# Mutating a minibinder against a TnsA endonuclease N-terminal domain-containing protein

The target is a bacterial TnsA endonuclease N-terminal domain-containing protein.

Target sequence: MMERLEADPMVRKWMKRHGITIPWIDGQKHQRRYVPDFFVEYVDGRKVMIEVKDPSRLDSNDVLRKRKAAEMWCRQRGIEYMLATM

Starting binder sequence: MSLEALKAAVLRGFDAFYRRLRREMRGESPAKRRRFRRLYRRIRRSLARKLARARDSREVGRQYALHRVILYVFMERVARGDPGIDASAKRALQ

Predicted structure:
């Protein structure tokens, strides 16, 4: 019988991030919250946040404010931020 | 582990991830399941090409994480019956 699940060589955690929210300020000065699409932790401890973008939608100024806030939040914590256009 | 051994292990990990997602599709129509399998083949080919060019483990990890996200998102899009999947895949894999 040969059934062996190989331990993933690079990924320790791969998940849609639940419970992590990133605060941002919209164009009307209201504080809003953003939930990242995916969070990945590698076996070496590095972390990446991946946001999925639908190119069929125009980016509003609020979307750009949100994205900038997410990038800053990640940078402050040593997390790489990636935008995956699909 | 050598960089080449890591690349090979990552491709095996990607195939295992696909098999888990394929199980999530078992309630879908045969046509949707066939379409997801074809997309997996395209996405896997892209990963293999990107890994061939990767110069270090950081790039290998980045490409691996990205291609897993792509495969997951396209599983969802196929299940929903979204239009324009082939064009979206081309953009994602550039």
């Amino acid at each position: 019988m040969m059934e062996r699940l190989e331990a993933d060589p690079m990924v320790r955690k791969w998940m849609k991030r639940h419970g992590i929210t990133i605060p941002w300020i919209d164009g009307q000065k209201h504080q809003r919250r953003y939930v990242p699409d995916f969070f990945v932790e590698y076996v070496d401890g590095r972390k990446v946040m991946i946001e999925v973008k639908d190119p069929s939608r125009l980016d509003s100024n609020d979307v750009l404010r949100k994205r900038k806030a997410a990038e800053m939040w990640c940078r402050q914590r040593g997390i790489e931020y990636m935008l995956a256009t699909m | 582990m050598s960089l080449e051994a890591l690349k090979a292990a990552v491709l095996r990990g990607f195939d295992a991830f696909y098999r888990r997602l394929r199980r999530e599709m078992r309630g879908e129509s045969p046509a949707k399941r066939r379409r997801f399998r074809r997309l997996y083949r395209r996405i896997r080919r892209s990963l293999a090409r990107k890994l061939a060019r990767a110069r270090d483990s950081r790039e290998v990890g980045r490409q691996y994480a990205l291609h897993r996200v792509i495969l997951y998102v396209f599983m969802e899009r196929v299940a929903r019956g979204d239009p324009g999947i082939d064009a979206s895949a081309k953009r994602a894999l550039q």

All structures and changes in binding described here are computed predictions, not measurements.

Trial 1. L66V shortens a leucine in the binder's third helix that rests against the target's strand residues M82 and A84. The mutation appears to impair predicted binding severely, and the starting design remains the baseline. The variant cannot be placed reliably on the target, so its contacts are unknown. Valine has less reach than leucine and branches close to the backbone, which suits a helix less well, and either could contribute.

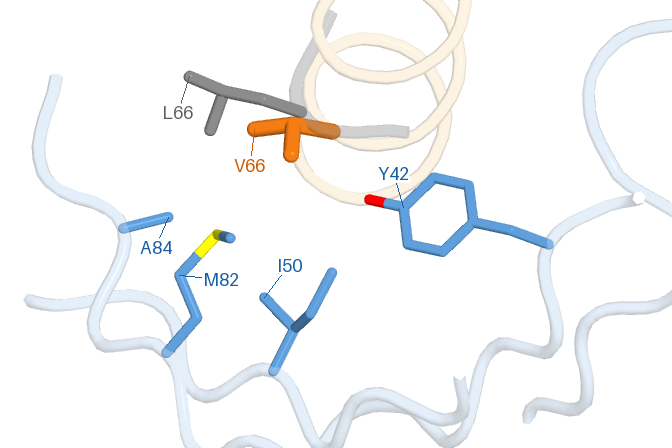
L66V near target Y42, I50, M82 and A84, with the old side chain gray, the new one orange and target residues blue. In every panel, a dashed line is a polar contact in that particular model; the discussion ignores those that don't recur across predictions.

Trial 2. F74L replaces a third-helix ring that lies against target M86. The variant probably binds more strongly, according to the prediction, and becomes the baseline. L74 still touches M86, while in the first helix binder F17 picks up target M1 and binder R20 picks up M1 and E3. The smaller leucine may let the binder settle more comfortably, though the local contacts do not show why.

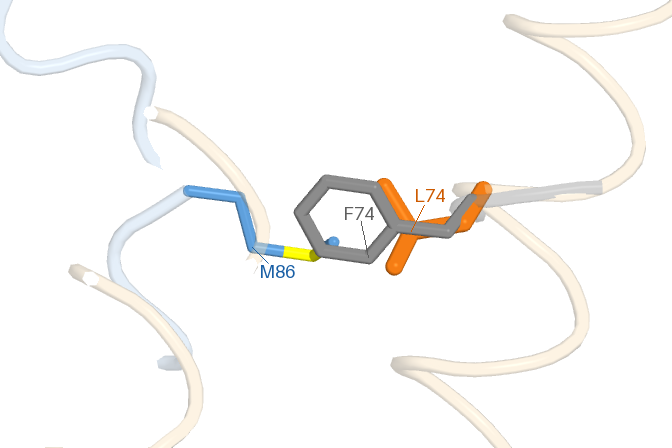
F74L beside target M86.

Trial 3. Y64N changes a third-helix tyrosine that hydrogen-bonds to target D8 and lies against D8, M10 and V11. Against the target, this form is predicted to perform far worse than the baseline. N64 keeps the hydrogen bond but loses the packing. The first helix also lets go of target M1, and binder E24 comes near the like-charged target E3. The hydrogen bond alone seems insufficient, which suggests that the ring's nonpolar surface matters.

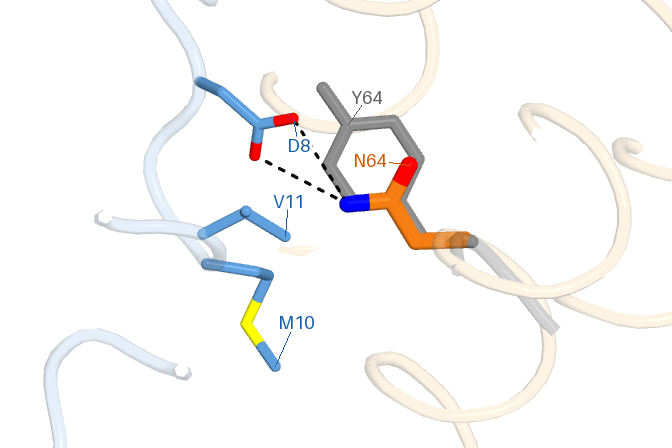
Y64N with target D8, M10 and V11.

Trial 4. S88A removes a fourth-helix hydroxyl that hydrogen-bonds to the backbone of target M86. Predicted binding stays about where it was, and the mutation is not kept. A88 rests against M86 instead. Binder R20 leaves target M1 and E3 for a salt bridge with E6, which binder R68 also reaches. These exchanges may cancel, or the serine's hydrogen bond may be worth little.

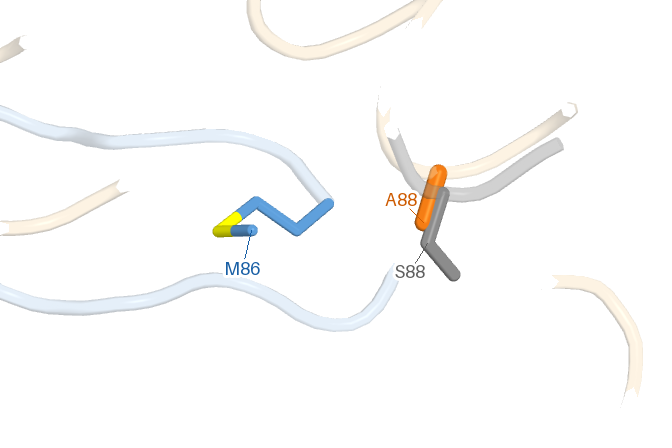
S88A beside target M86.

Trial 5. I70Y puts an aromatic ring in place of a third-helix isoleucine that touches target M86. It renders the binder more potent in the prediction, and the baseline now carries F74L+I70Y. Y70 covers A84 as well as M86. Binder R91 gains a salt bridge with target D54 and contact with M86, while the first helix gives up M1 and E3. The larger side chain plausibly fills more space over the end of the target's strand.

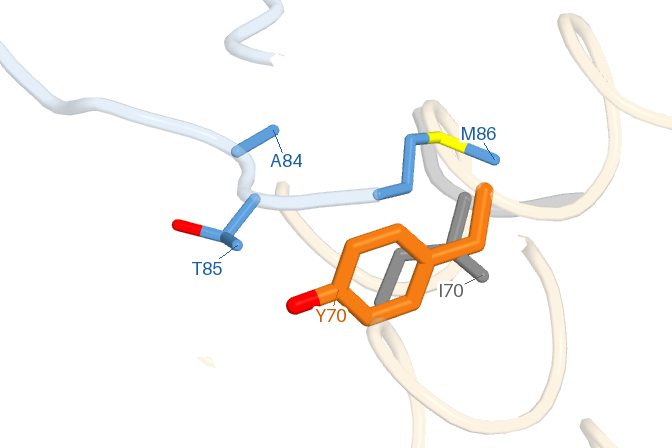
I70Y with target A84, T85 and M86.

Trial 6. F17D swaps a first-helix phenylalanine, which leans on target W14, for a short acid. The computed effect on binding is strongly unfavorable. D17 makes no lasting contact with the target, binder Y70 loses target A84, and the salt bridge from binder E76 to target K16 disappears. Aspartate cannot supply a nonpolar partner for the tryptophan, and it may also unsettle the helix.

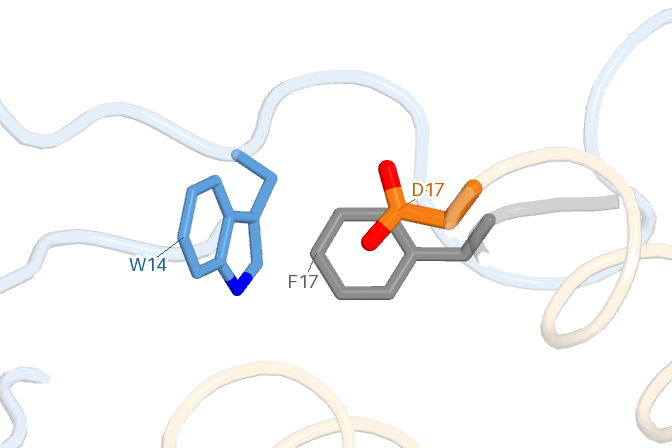
F17D beside target W14.

Trial 7. Y70E places a negative charge where the binder's tyrosine covers target A84 and M86. It appears to impair modelled binding greatly, leaving the baseline unchanged. No dependable arrangement of the complex emerges. A likely reason is that glutamate would have to shed water to sit on these nonpolar side chains, with little in return.

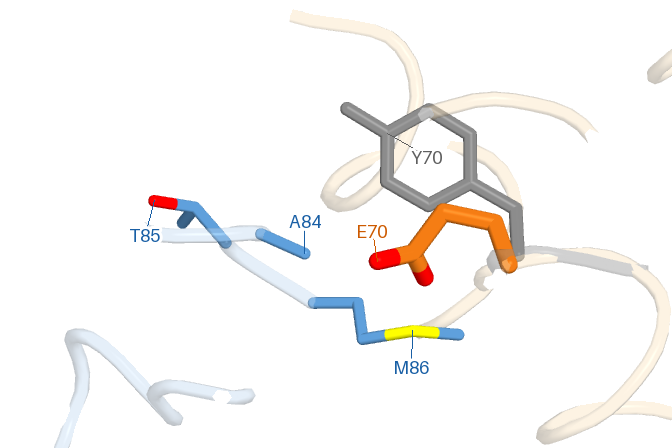
Y70E laid onto the earlier design's pose, with target A84, T85 and M86.

Trial 8. R20Q removes the charge from a first-helix residue that has no consistent target contact in the current baseline. The variant is expected to bind about as strongly and is not adopted. Q20 also stays clear of the target, so this position seems peripheral. Binder Y70 loses its contact with target A84 at no evident cost, a caution against crediting that contact alone for the gain in trial 5.

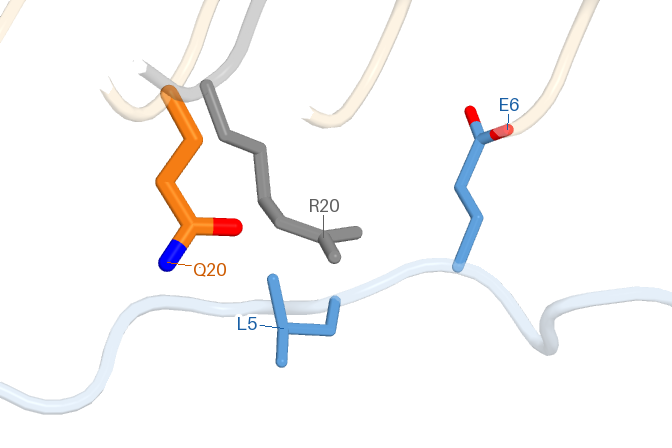
R20Q with target L5 and E6.

Trial 9. A65F enlarges a third-helix alanine that only grazes target Y42, I50 and M82. Against the target, this form is predicted to fall far below the baseline. The model finds no convincing way to dock it. Light contact need not mean spare room: alanine probably lets the helix lie close to the target's strands, where a phenyl ring would not fit.

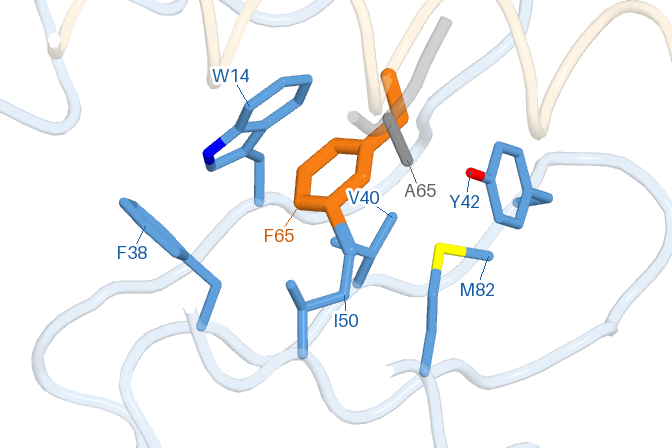
A65F among target W14, F38, V40, Y42, I50 and M82.

Trial 10. R68V replaces a third-helix arginine that forms a salt bridge with target D8 and lies along V11 and W14. Predicted binding drops sharply. V68 keeps only W14, and the bridge from binder E76 to target K16 is also lost. New contacts, from binder F17 to target L5 and from binder R20 to the backbone of target R4, do not compensate. Arginine seems to do double duty, pairing its charged tip with the acid while its long stem covers nonpolar surface.

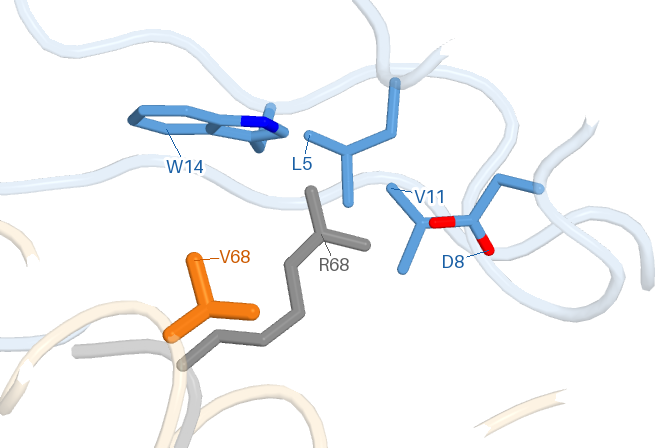
R68V with target L5, D8, V11 and W14.

Trial 11. Y64R exchanges the binder tyrosine that contacts target D8, M10 and V11 for a long, positively charged residue. This renders the binder far less potent in the prediction, and its position on the target becomes uncertain. Arginine could in principle pair with D8, but like asparagine it lacks an aromatic ring. Both results suggest that M10 and V11 need a broad nonpolar partner.

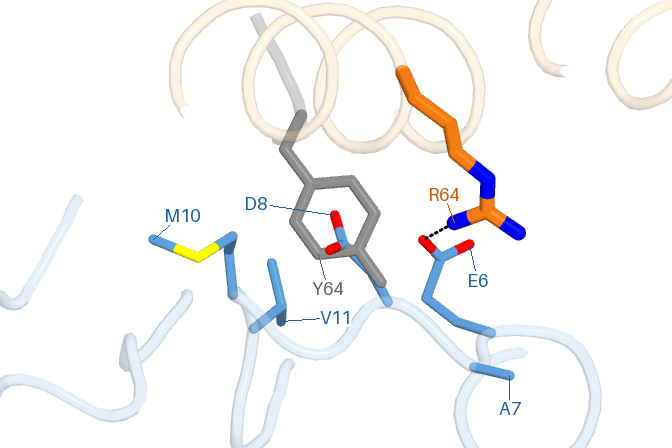
Y64R with target E6, A7, D8, M10 and V11.

Trial 12. R68I puts isoleucine in place of the binder arginine that reaches target D8, V11 and W14. The predicted effect is unfavorable, though less so than with valine. I68 touches W14 but loses V11 and the salt bridge to D8, while the bridge from binder E76 to target K16 survives. The extra nonpolar bulk may soften the loss, but it does not appear to replace arginine's reach and charge.

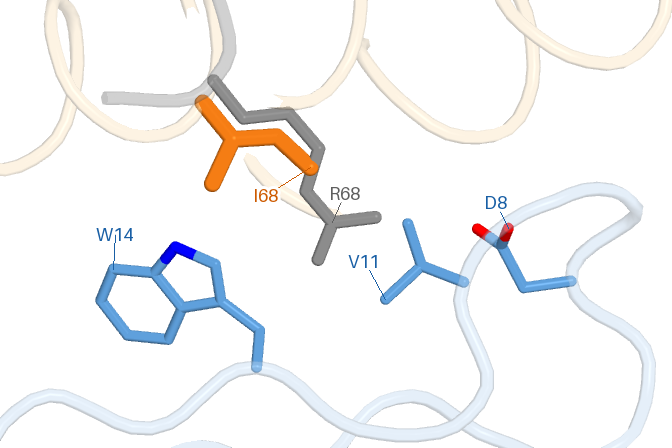
R68I with target D8, V11 and W14.

Trial 13. Y72R changes a third-helix tyrosine nestled against target W14, K16 and F38. It appears to weaken predicted binding drastically, and no trustworthy bound structure results. Tyrosine suits a site lined by aromatic rings and a lysine. Arginine would probably pack less well there and would bring a positive charge close to K16.

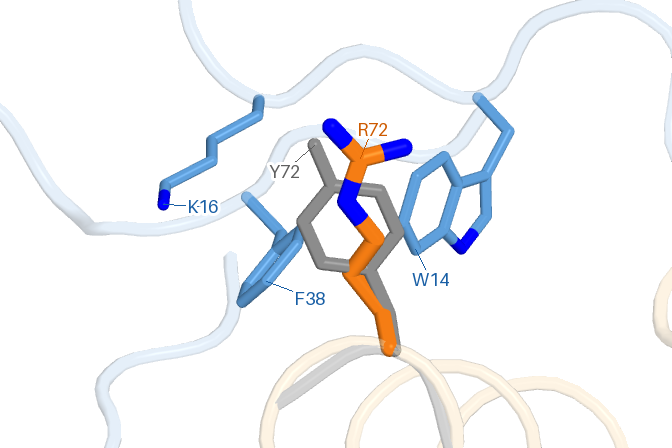
Y72R laid onto the earlier design's pose, with target W14, K16 and F38.

Trial 14. S57Q lengthens a third-helix serine that just brushes target M10 and R46. The variant probably binds about as strongly in the model, so the baseline keeps its serine. Q57 brushes the same residues just as lightly. The position seems to lie at the rim, where either polar side chain can stay in water.

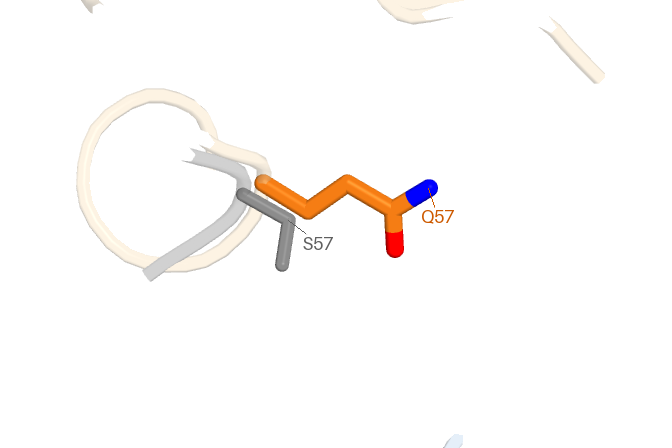
S57Q, with no target residue close enough to be drawn.

Trial 15. Y70V shrinks the binder residue covering target A84 and M86. Against the target, this form is predicted to perform much worse than the baseline. V70 retains only M86, and binder A65 settles against target Y42. Among the uncharged residues seen here, tyrosine does better than both isoleucine and valine, suggesting that being nonpolar is not enough and that size or shape also counts.

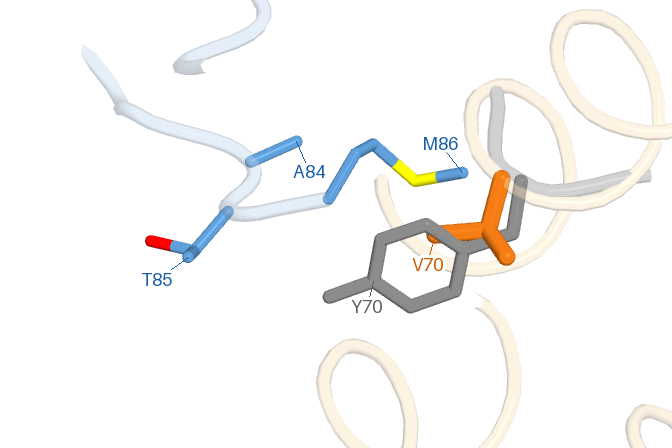
Y70V with target A84, T85 and M86.

Trial 16. R68N substitutes a short, neutral amide for the binder arginine that pairs with target D8 and lies on V11 and W14. Computed binding falls steeply. N68 merely skims L5 and W14, binder Y70 loses target A84, and binder E76 loses its bridge to target K16. Every replacement tried here forfeits D8 and V11, which supports the need for both length and positive charge.

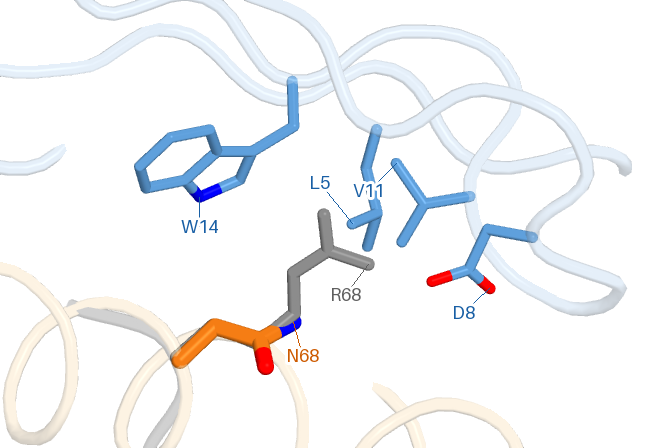
R68N with target L5, D8, V11 and W14.

Trial 17. G13M adds a long side chain to a first-helix glycine that lightly touches target D8 and P9. It is predicted to render the binder far less potent, and the variant has no well-defined place on the target. Glycine probably leaves room for the target's loop to approach the helix, and methionine would crowd it.

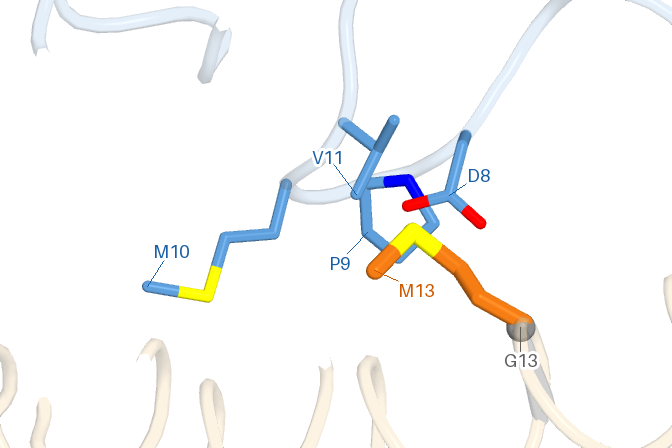
G13M laid onto the earlier design's pose, with target D8, P9, M10 and V11.

The best design overall is the baseline reached in trial 5, carrying F74L+I70Y. It is predicted to bind far better than the starting design, and its interface is modelled with confidence.

Final binder sequence: MSLEALKAAVLRGFDAFYRRLRREMRGESPAKRRRFRRLYRRIRRSLARKLARARDSREVGRQYALHRVYLYVLMERVARGDPGIDASAKRALQ

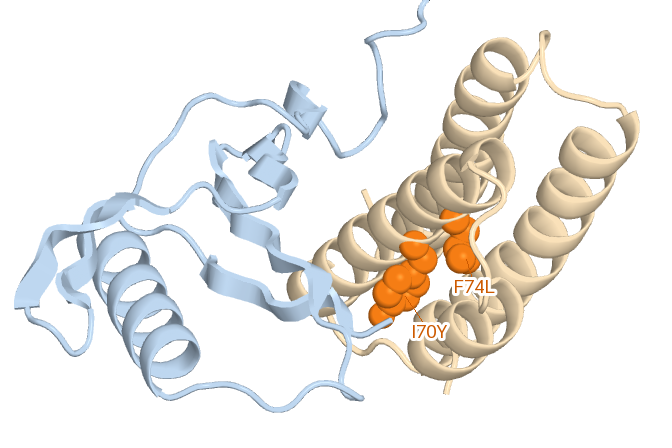
The whole final complex, with the target pale blue, the binder pale orange and the side chains that differ from the start as orange spheres.

The predictions favor a binder that lays its third helix across the target's largely nonpolar strands, with the first helix supporting it beside the D8 to V11 loop. Around that loop and target W14, they favor aromatic binder residues: Y64 over M10 and V11 with a hydrogen bond to D8, F17 against W14, and Y72 among W14, K16 and F38. Binder position 68 does best with arginine, which combines a salt bridge to D8 with packing on V11 and W14.

Along target M82, A84 and M86, the predictions favor leucine at binder position 66, the large ring of tyrosine at 70, and leucine over phenylalanine at 74. Binder V69 and V73 also cover target F38, and binder R58, E76 and R91 form salt bridges with target E80, K16 and D54, although no trial tests these positions.

Binder positions 13 and 65 appear to need small residues, while 20, 57 and 88 tolerate the modest changes tried. The predictions argue against adding bulk at the close approaches, trading the aromatic residues at 17, 64, 70 or 72 for charged or small polar ones, shortening 66 or 70 to valine, and removing the long positive side chain at 68.